# Mutating a minibinder against a UspA domain protein

The binder covered a mixed surface on a UspA domain-containing protein from Paenibacillaceae: an exposed edge strand, the acidic loop leading into it, and flanking helices bearing hydrophobic side chains. The starting design, an 82-residue minibinder, laid its fourth strand along that edge and its helix against one flank.

Target sequence: MENKEKFMVCVYYGPNGERLIRRGGELAKLFRCPLFVLSVIPVQEDALDTEQKQMMAAWKLKCKEWGATFIVKSNENRKASEIIAETANHLQITQLIIGQSGQTRWQEITHGSFVNELLNRIEETDLHIVAV

Starting binder: MRRLARYVDADAVYDVPLRPGYLPIVIIDYDPATGRRRVHIVPVRDTPAGRRFLRRYVRRLRRRRGPGRRVRVIPVTAADAR

Co-folded model of the target and the binder:
């Protein structure tokens, strides 16, 4: 069977990034399809502080473990949702995966707004939310 | 117009996208041996292709089953949205 799926997981700083990558990896393995992991950061990668760089390195190792392609993009003055949608369209992602937990302090209002922004910007891409 | 419904499972609250042309689906994968519950919010297209994707998703989760493991598929209705 040719698998037409391409999965992309979006990770943000916080305690759940590695867990979300693992959940995405498990799903991509079930579908035998490519997995991409996107991290959108407000600055260039070399300008991250020590803790952020360590977290990024841990995500890169987790991606290697699951055979996922890790992508870092800087949004600077653009919304993260815009960068995510452009990346999904460019890579022809079919399933976009984001996490949700009580530990994700994107603010409850900000989280709902972020999901709505994504929904407004994606057309052909399905949106999954995975509890982490 | 509401773009997100809320799904309550135990004391956890999840956002469920209410997207035109999609079925808002929650999947709960429970392993009683470990007590682990994994919640997936998987809106699927209300088309034969989307329903095929959902069937494939559920089938593959169930194939990993150990004894007593349960995979529940819950369509979220307008009455469940809060």
């Amino acid at each position: 069977m040719e698998n037409k799926e391409k999965f992309m997981v979006c990770v943000y700083y916080g305690p759940n990034g590695e867990r979300l990558i693992r959940r995405g990896g498990e799903l991509a393995k079930l579908f035998r399809c490519p997995l991409f992991v996107l991290s959108v950061i407000p600055v260039q990668e070399d300008a991250l502080d020590t803790e952020q760089k360590q977290m990024m390195a841990a995500w890169k190792l987790k991606c290697k473990e699951w055979g996922a392609t890790f992508i870092v993009k800087s949004n600077e003055n653009r919304k993260a949702s815009e960068i995510i949608a452009e990346t999904a369209n460019h890579l022809q992602i079919t399933q976009l995966i984001i996490g949700q937990s009580g530990q994700t302090r994107w603010q409850e209002i900000t989280h709902g707004s972020f999901v709505n922004e994504l929904l407004n910007r994606i057309e052909e891409t399905d949106l999954h939310i995975v509890a982490v | 117009m509401r773009r997100l419904a809320r799904y309550v499972d135990a004391d956890a609250v999840y956002d469920v996208p209410l997207r035109p042309g999609y079925l808002p689906i929650v999947i709960i994968d429970y392993d009683p041996a470990t007590g682990r519950r994994r919640v997936h919010i998987v809106p699927v297209r209300d088309t034969p292709a989307g329903r095929r994707f959902l069937r494939r998703y559920v089938r593959r989760l169930r194939r990993r089953r150990g004894p007593g493991r349960r995979v529940r598929v819950i369509p979220v209705t307008a009455a469940d949205a809060r």

All structures and changes in binding described here came from computation, not experiment. Each variant was compared with the parent sequence, the best design up to that point. Mutations always refer to the binder.

## Arginine 19 to phenylalanine, isoleucine 41 to methionine

The calculation strongly disfavored this pair. Arg19, in a loop, had hydrogen-bonded to the target backbone at Ile122 and Thr125, while Ile41 paired with the target's strand at Ile129. Phenylalanine cannot make such side-chain bonds, but the variant could not be placed reliably, and neither mutation could be singled out.

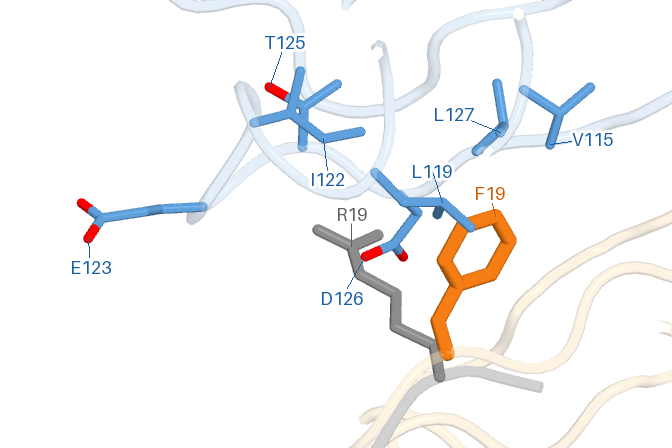
Arginine 19 to phenylalanine, overlaid on the parent's pose near Leu119, Ile122 and Thr125, with the old side chain gray, the new one orange and target residues blue. Only one of the repeated predictions is pictured each time, with dashes for its possible hydrogen bonds; the text goes by what most predictions agree on, which may be fewer bonds.

## Aspartate 15 to valine

The modelled interface deteriorated with valine. Asp15, on the second strand, had hydrogen-bonded through its side chain to the target's Gln100 and His111. Valine kept a backbone bond to Gln100 but otherwise offered only nonpolar contact, probably a poor exchange among polar neighbors.

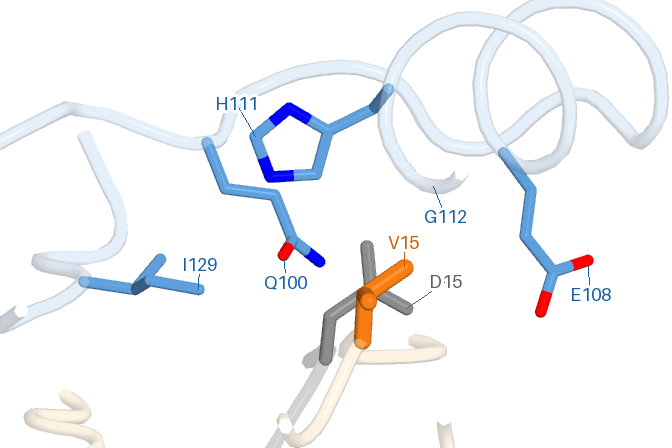
Aspartate 15 to valine, beside the target's Gln100, Glu108 and His111.

## Aspartate 15 to phenylalanine, leucine 61 to proline

This variant ranked far worse and had no dependable binding mode. Leu61 had only grazed the target's Leu30, but proline could have disrupted the binder's helix. Phenylalanine also removed the hydrogen-bonding carboxylate at position 15.

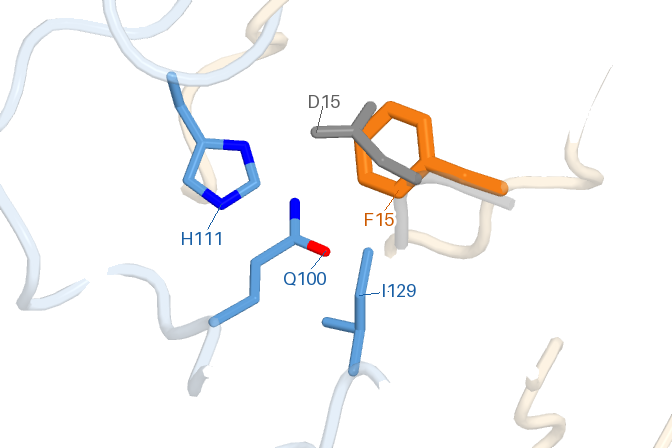
Aspartate 15 to phenylalanine, overlaid on the parent's pose near the target's Gln100 and His111.

## Arginine 45 to leucine

Leucine here was predicted to be highly deleterious, leaving the binder's position uncertain. Arg45, on the fourth strand, had formed salt bridges with the target's Glu124 and Asp126 and a hydrogen bond to the Glu124 backbone. This lone mutation suggested that the acidic loop needed a positive partner.

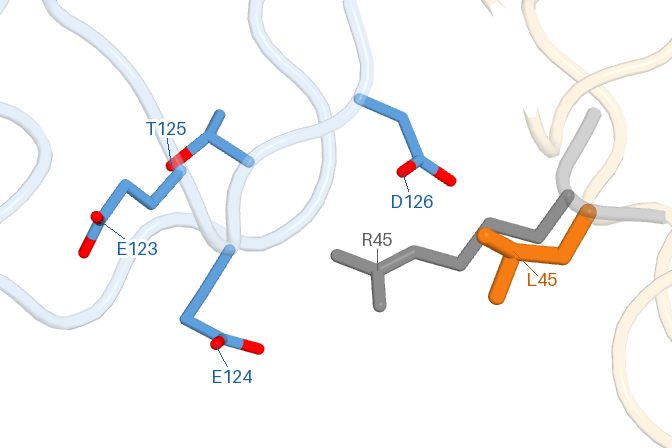
Arginine 45 to leucine, overlaid on the parent's pose beside the target's Glu124 and Asp126.

## Arginine 19 to leucine, arginine 60 to glutamine

Together these mutations ranked much worse, and no trustworthy complex emerged. Leucine gave up the hydrogen bonds of Arg19. Glutamine shortened a helix side chain that had lain against the target's Leu30 and bonded to its backbone. Either change could have been responsible.

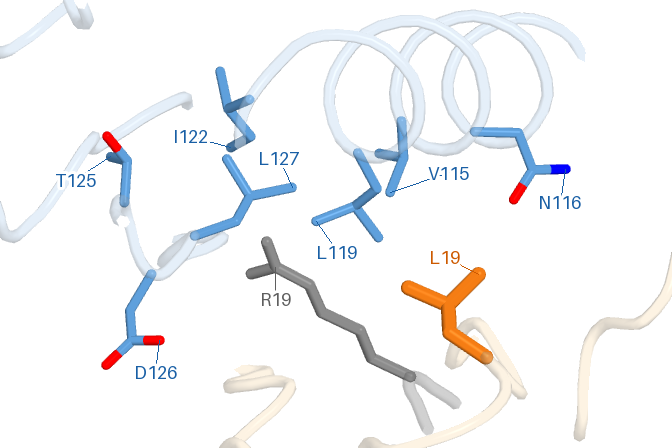
Arginine 19 to leucine, near the target's Leu119, Ile122 and Thr125.

## Histidine 40 to arginine

Arginine was disfavored by the calculation. His40, on the fourth strand, had made only glancing contact with the target's Arg23, Leu27 and Ile129. Its replacement put a positive charge close to Arg23, making repulsion a likely explanation.

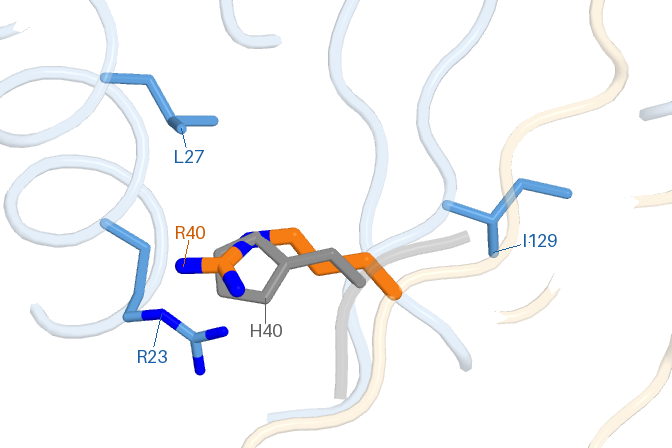
Histidine 40 to arginine, near the target's Arg23, Leu27 and Ile129.

## Aspartate 15 to phenylalanine, tyrosine 22 to phenylalanine

The modelled interface deteriorated sharply, with no credible placement of the binder. Tyr22, on the third strand, had hydrogen-bonded to the target's Asp126. The variant lacked both that hydroxyl and the Asp15 carboxylate, so their contributions remained entangled.

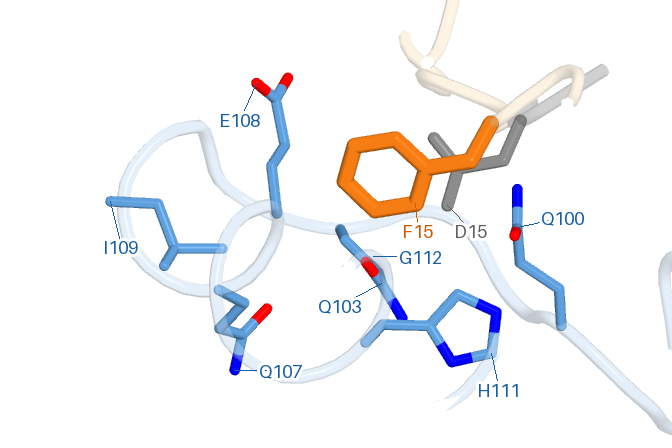
Aspartate 15 to phenylalanine, among the target's Gln100, Glu108 and His111.

## Arginine 45 to aspartate, phenylalanine 53 to tyrosine

This combination was strongly disfavored and gave no reliable complex. Aspartate reversed the charge facing the target's Glu124 and Asp126, plausibly turning attraction into repulsion. Tyrosine added a hydroxyl to a helix residue that had nestled among the target's Glu5, Phe31, Gln95 and His128, with unknown effect of its own.

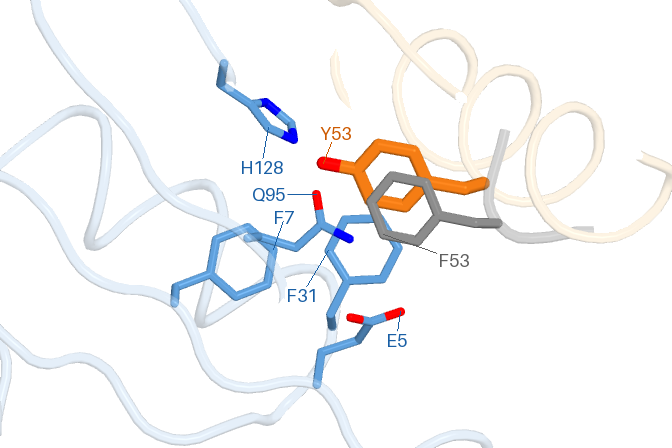
Phenylalanine 53 to tyrosine, among the target's Glu5, Phe31, Gln95 and His128.

## Histidine 40 to valine

Valine was predicted to be beneficial. Unlike the loosely engaged histidine, it fitted against the target's His128 and Val130. Being compact, uncharged and well suited to strands, it probably matched this space beside Arg23 better. The binder's Arg19 and Tyr22 shifted contacts too, but similar shifts had accompanied arginine 40, so these hardly explained the gain. This variant became the parent sequence.

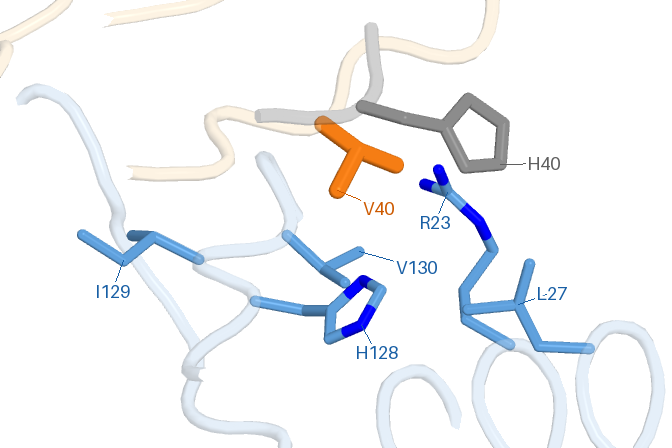
Histidine 40 to valine, with the target's Arg23, His128 and Val130.

## Tyrosine 22 to histidine, valine 40 to methionine

These mutations ranked far below the parent sequence, and the binder moved on the target. His22 hydrogen-bonded to the target's Asp126, replacing tyrosine's contact with Leu119. Met40 lost valine's fit against His128 and Val130 and merely brushed Arg23 and Ile129. Its length may have been unsuitable, although it was not tested alone.

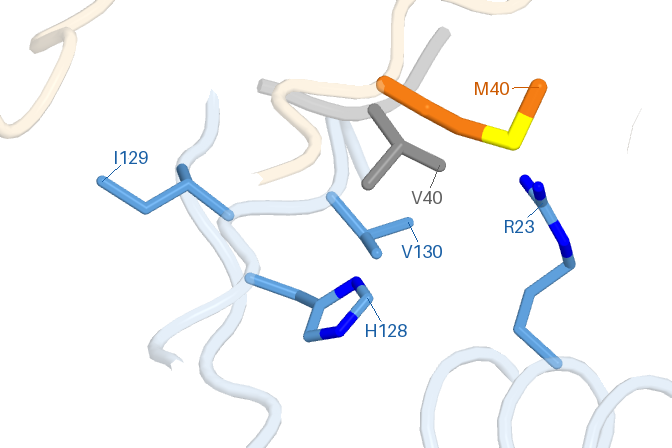
Valine 40 to methionine, near the target's Arg23, His128, Ile129 and Val130.

## Glycine 21 to arginine, proline 43 to asparagine

The modelled interface improved with this pair. Gly21 had made no lasting contact, whereas arginine reached from the loop to hydrogen-bond with the target backbone at Leu119. Pro43 had rested against the target's Leu127; asparagine formed a backbone hydrogen bond with it and touched Leu119. Proline lacks an amide hydrogen, so replacing it plausibly extended the strand pairing. The binder's Arg45 also renewed its salt bridge with Glu124. The credit could not be divided, and both mutations were carried forward.

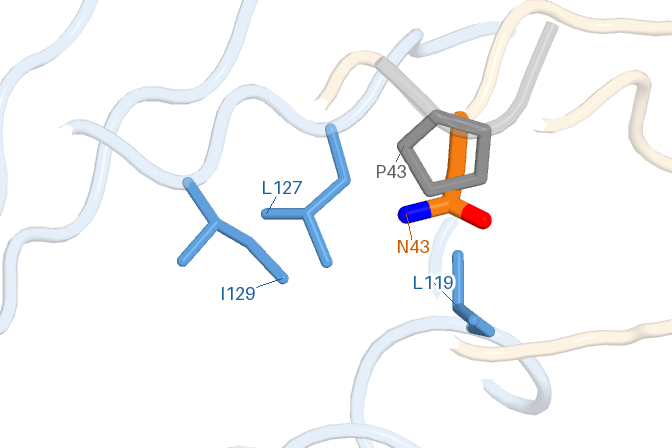
Proline 43 to asparagine, beside the target's Leu119 and Leu127.

## Arginine 45 to serine, phenylalanine 53 to leucine

The calculation heavily disfavored this variant, whose position on the target shifted. Ser45 hydrogen-bonded to the target's Asp126 but could not replace the salt bridges. Leu53 still touched Phe31 and Gln95 while losing Glu5, Phe7 and His128. Both losses may have mattered.

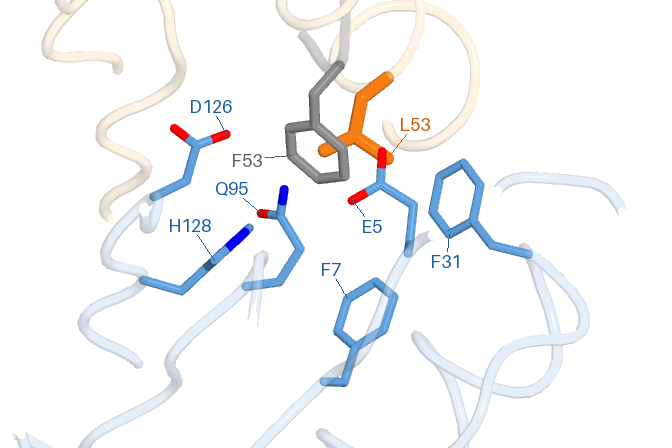
Phenylalanine 53 to leucine, among the target's Phe7, Phe31, Gln95 and His128.

## Arginine 3 to phenylalanine, arginine 21 to lysine

This pair was predicted to be neutral, and the parent sequence was retained. Phe3, replacing a loop residue with no consistent contact, touched the target's Asn116, while Lys21 lost arginine's bond to the Leu119 backbone. The effects may have cancelled, or both may have been small.

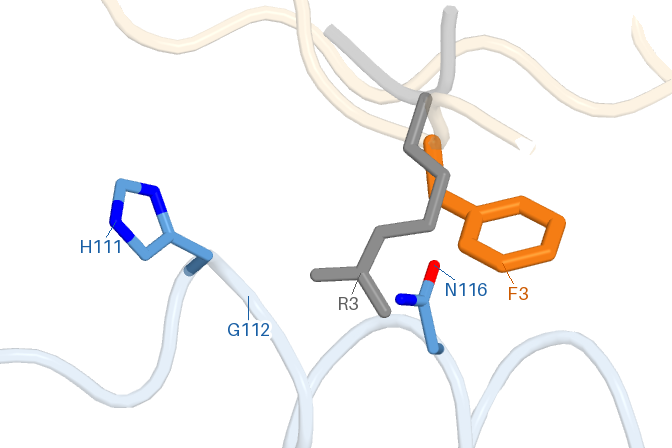
Arginine 3 to phenylalanine, near the target's His111, Gly112 and Asn116.

## Arginine 45 to serine, arginine 60 to valine

A large predicted deterioration followed these mutations. Serine again bonded to the target's Asp126 without engaging Glu124. Val60 kept contact with Leu30 but no longer reached Phe31. The missing salt bridges were a likely cause, though valine may have contributed.

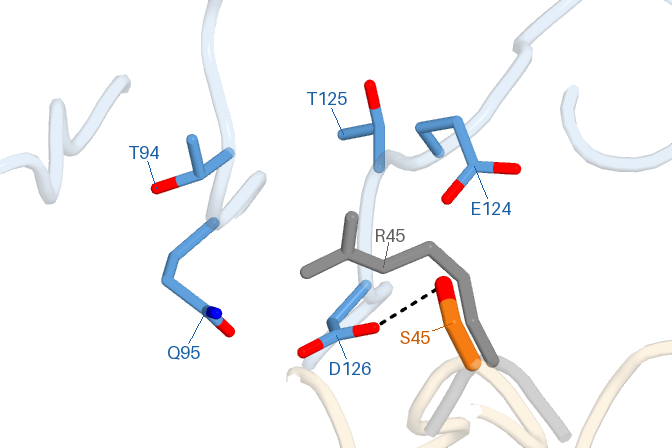
Arginine 45 to serine, beside the target's Glu124, Thr125 and Asp126.

## Arginine 45 to asparagine, arginine 60 to tyrosine

This variant ranked much worse. Asn45 hydrogen-bonded to the target's Asp126 and Thr125 backbone but carried no charge. Tyr60 lay against Leu27 and Leu30 and bonded to Glu26, which lost its salt bridge to the binder's Arg38. The new hydrogen bonds apparently did not compensate for the lost ion pairs.

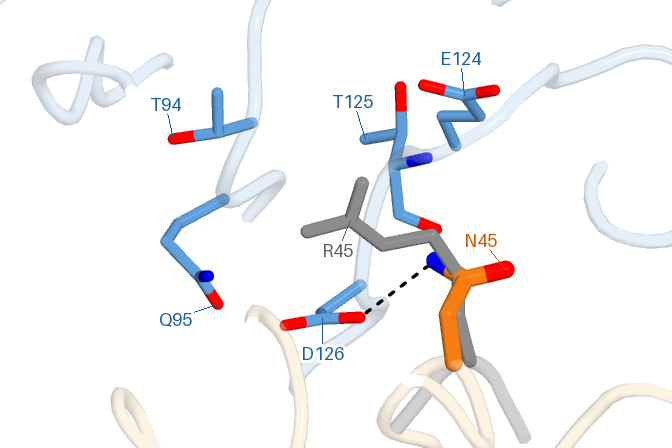
Arginine 45 to asparagine, beside the target's Glu124, Thr125 and Asp126.

## Arginine 45 to valine, tyrosine 57 to phenylalanine

These changes were predicted to be severely deleterious, and the binding mode was unresolved. Tyr57, on the helix, had covered the target's Leu27, Leu30, Phe31 and His128. Removing its hydroxyl had no separate test, whereas valine repeated the loss of charge at position 45.

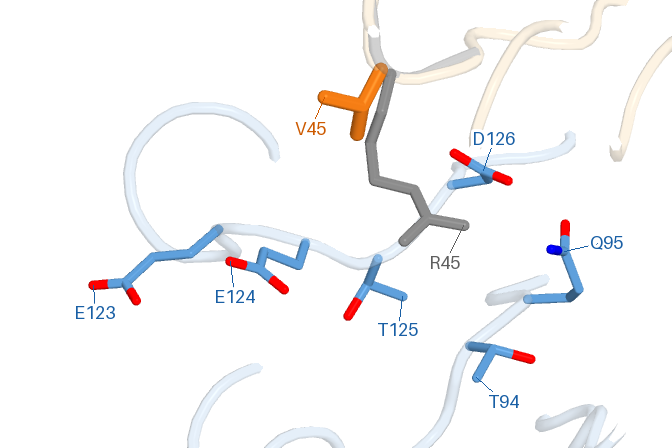
Arginine 45 to valine, near the target's Glu124 and Asp126.

## Arginine 19 to histidine, arginine 60 to leucine

The calculation favored this pair. His19 kept contact with the target's Leu119 and hydrogen-bonded to Asn120, where arginine had bonded to Asn116. Leu60 touched Leu30 and Phe31 just as arginine had, perhaps suiting that hydrophobic patch better without a charge. The binder's Arg21 and Tyr22 gained bonds to the target backbone at Asn120 and Ile122, respectively. Neither mutation was isolated, and both were kept.

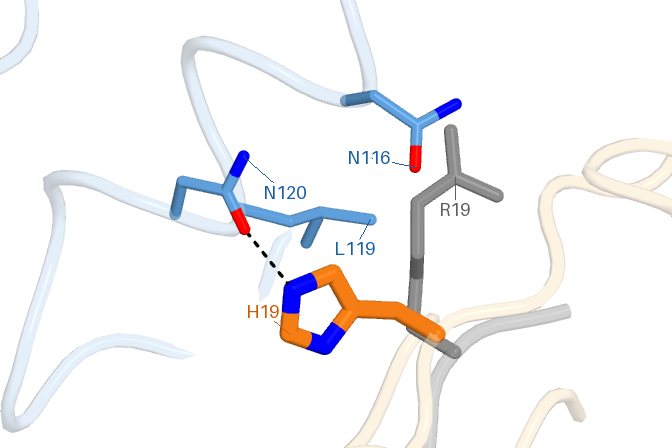
Arginine 19 to histidine, beside the target's Asn116, Leu119 and Asn120.

## The resulting design

This last variant was the best overall. Carrying His19, Arg21, Val40, Asn43 and Leu60, it ranked far above the starting design and had a confidently modelled interface.

Final binder: MRRLARYVDADAVYDVPLHPRYLPIVIIDYDPATGRRRVVIVNVRDTPAGRRFLRRYVRLLRRRRGPGRRVRVIPVTAADAR

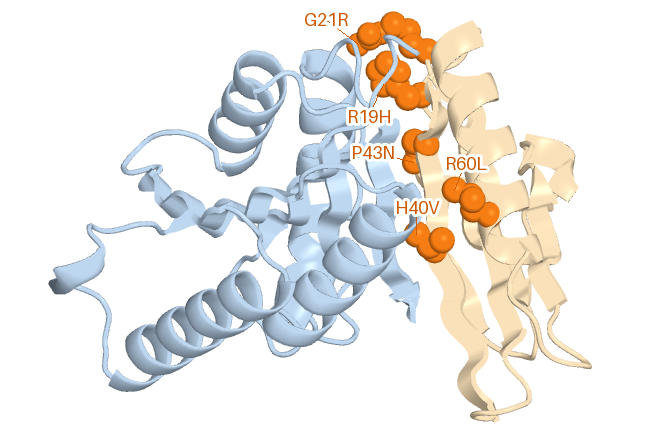
The final complex, with the target pale blue, the binder pale orange and side chains that differ from the start as orange spheres.

## What the predictions favored on this target

The preferred binder paired its backbone with the target's edge strand through Val39, Ile41 and Asn43. Position 40 favored compact valine over histidine or arginine. Arg45 facing the target's Glu124 and Asp126 was the most consistent requirement: every variant lacking it ranked far worse, though only leucine was tested alone.

On the binder's helix, Phe53, Tyr57 and Leu60 supplied aromatic and aliphatic cover around the target's Phe31. Elsewhere the predictions favored hydrogen-bonding side chains: Asp15 near the target's Gln100, and His19, Arg21 and Tyr22 along the stretch from Leu119 to Ile122. Support for most of these choices came from paired mutations.

The calculations argued against losing the positive charge at binder position 45, adding one at position 40 beside the target's Arg23, or making position 15 hydrophobic. More tentatively, they discouraged nonpolar residues at position 19 and proline in the pairing strand or the helix.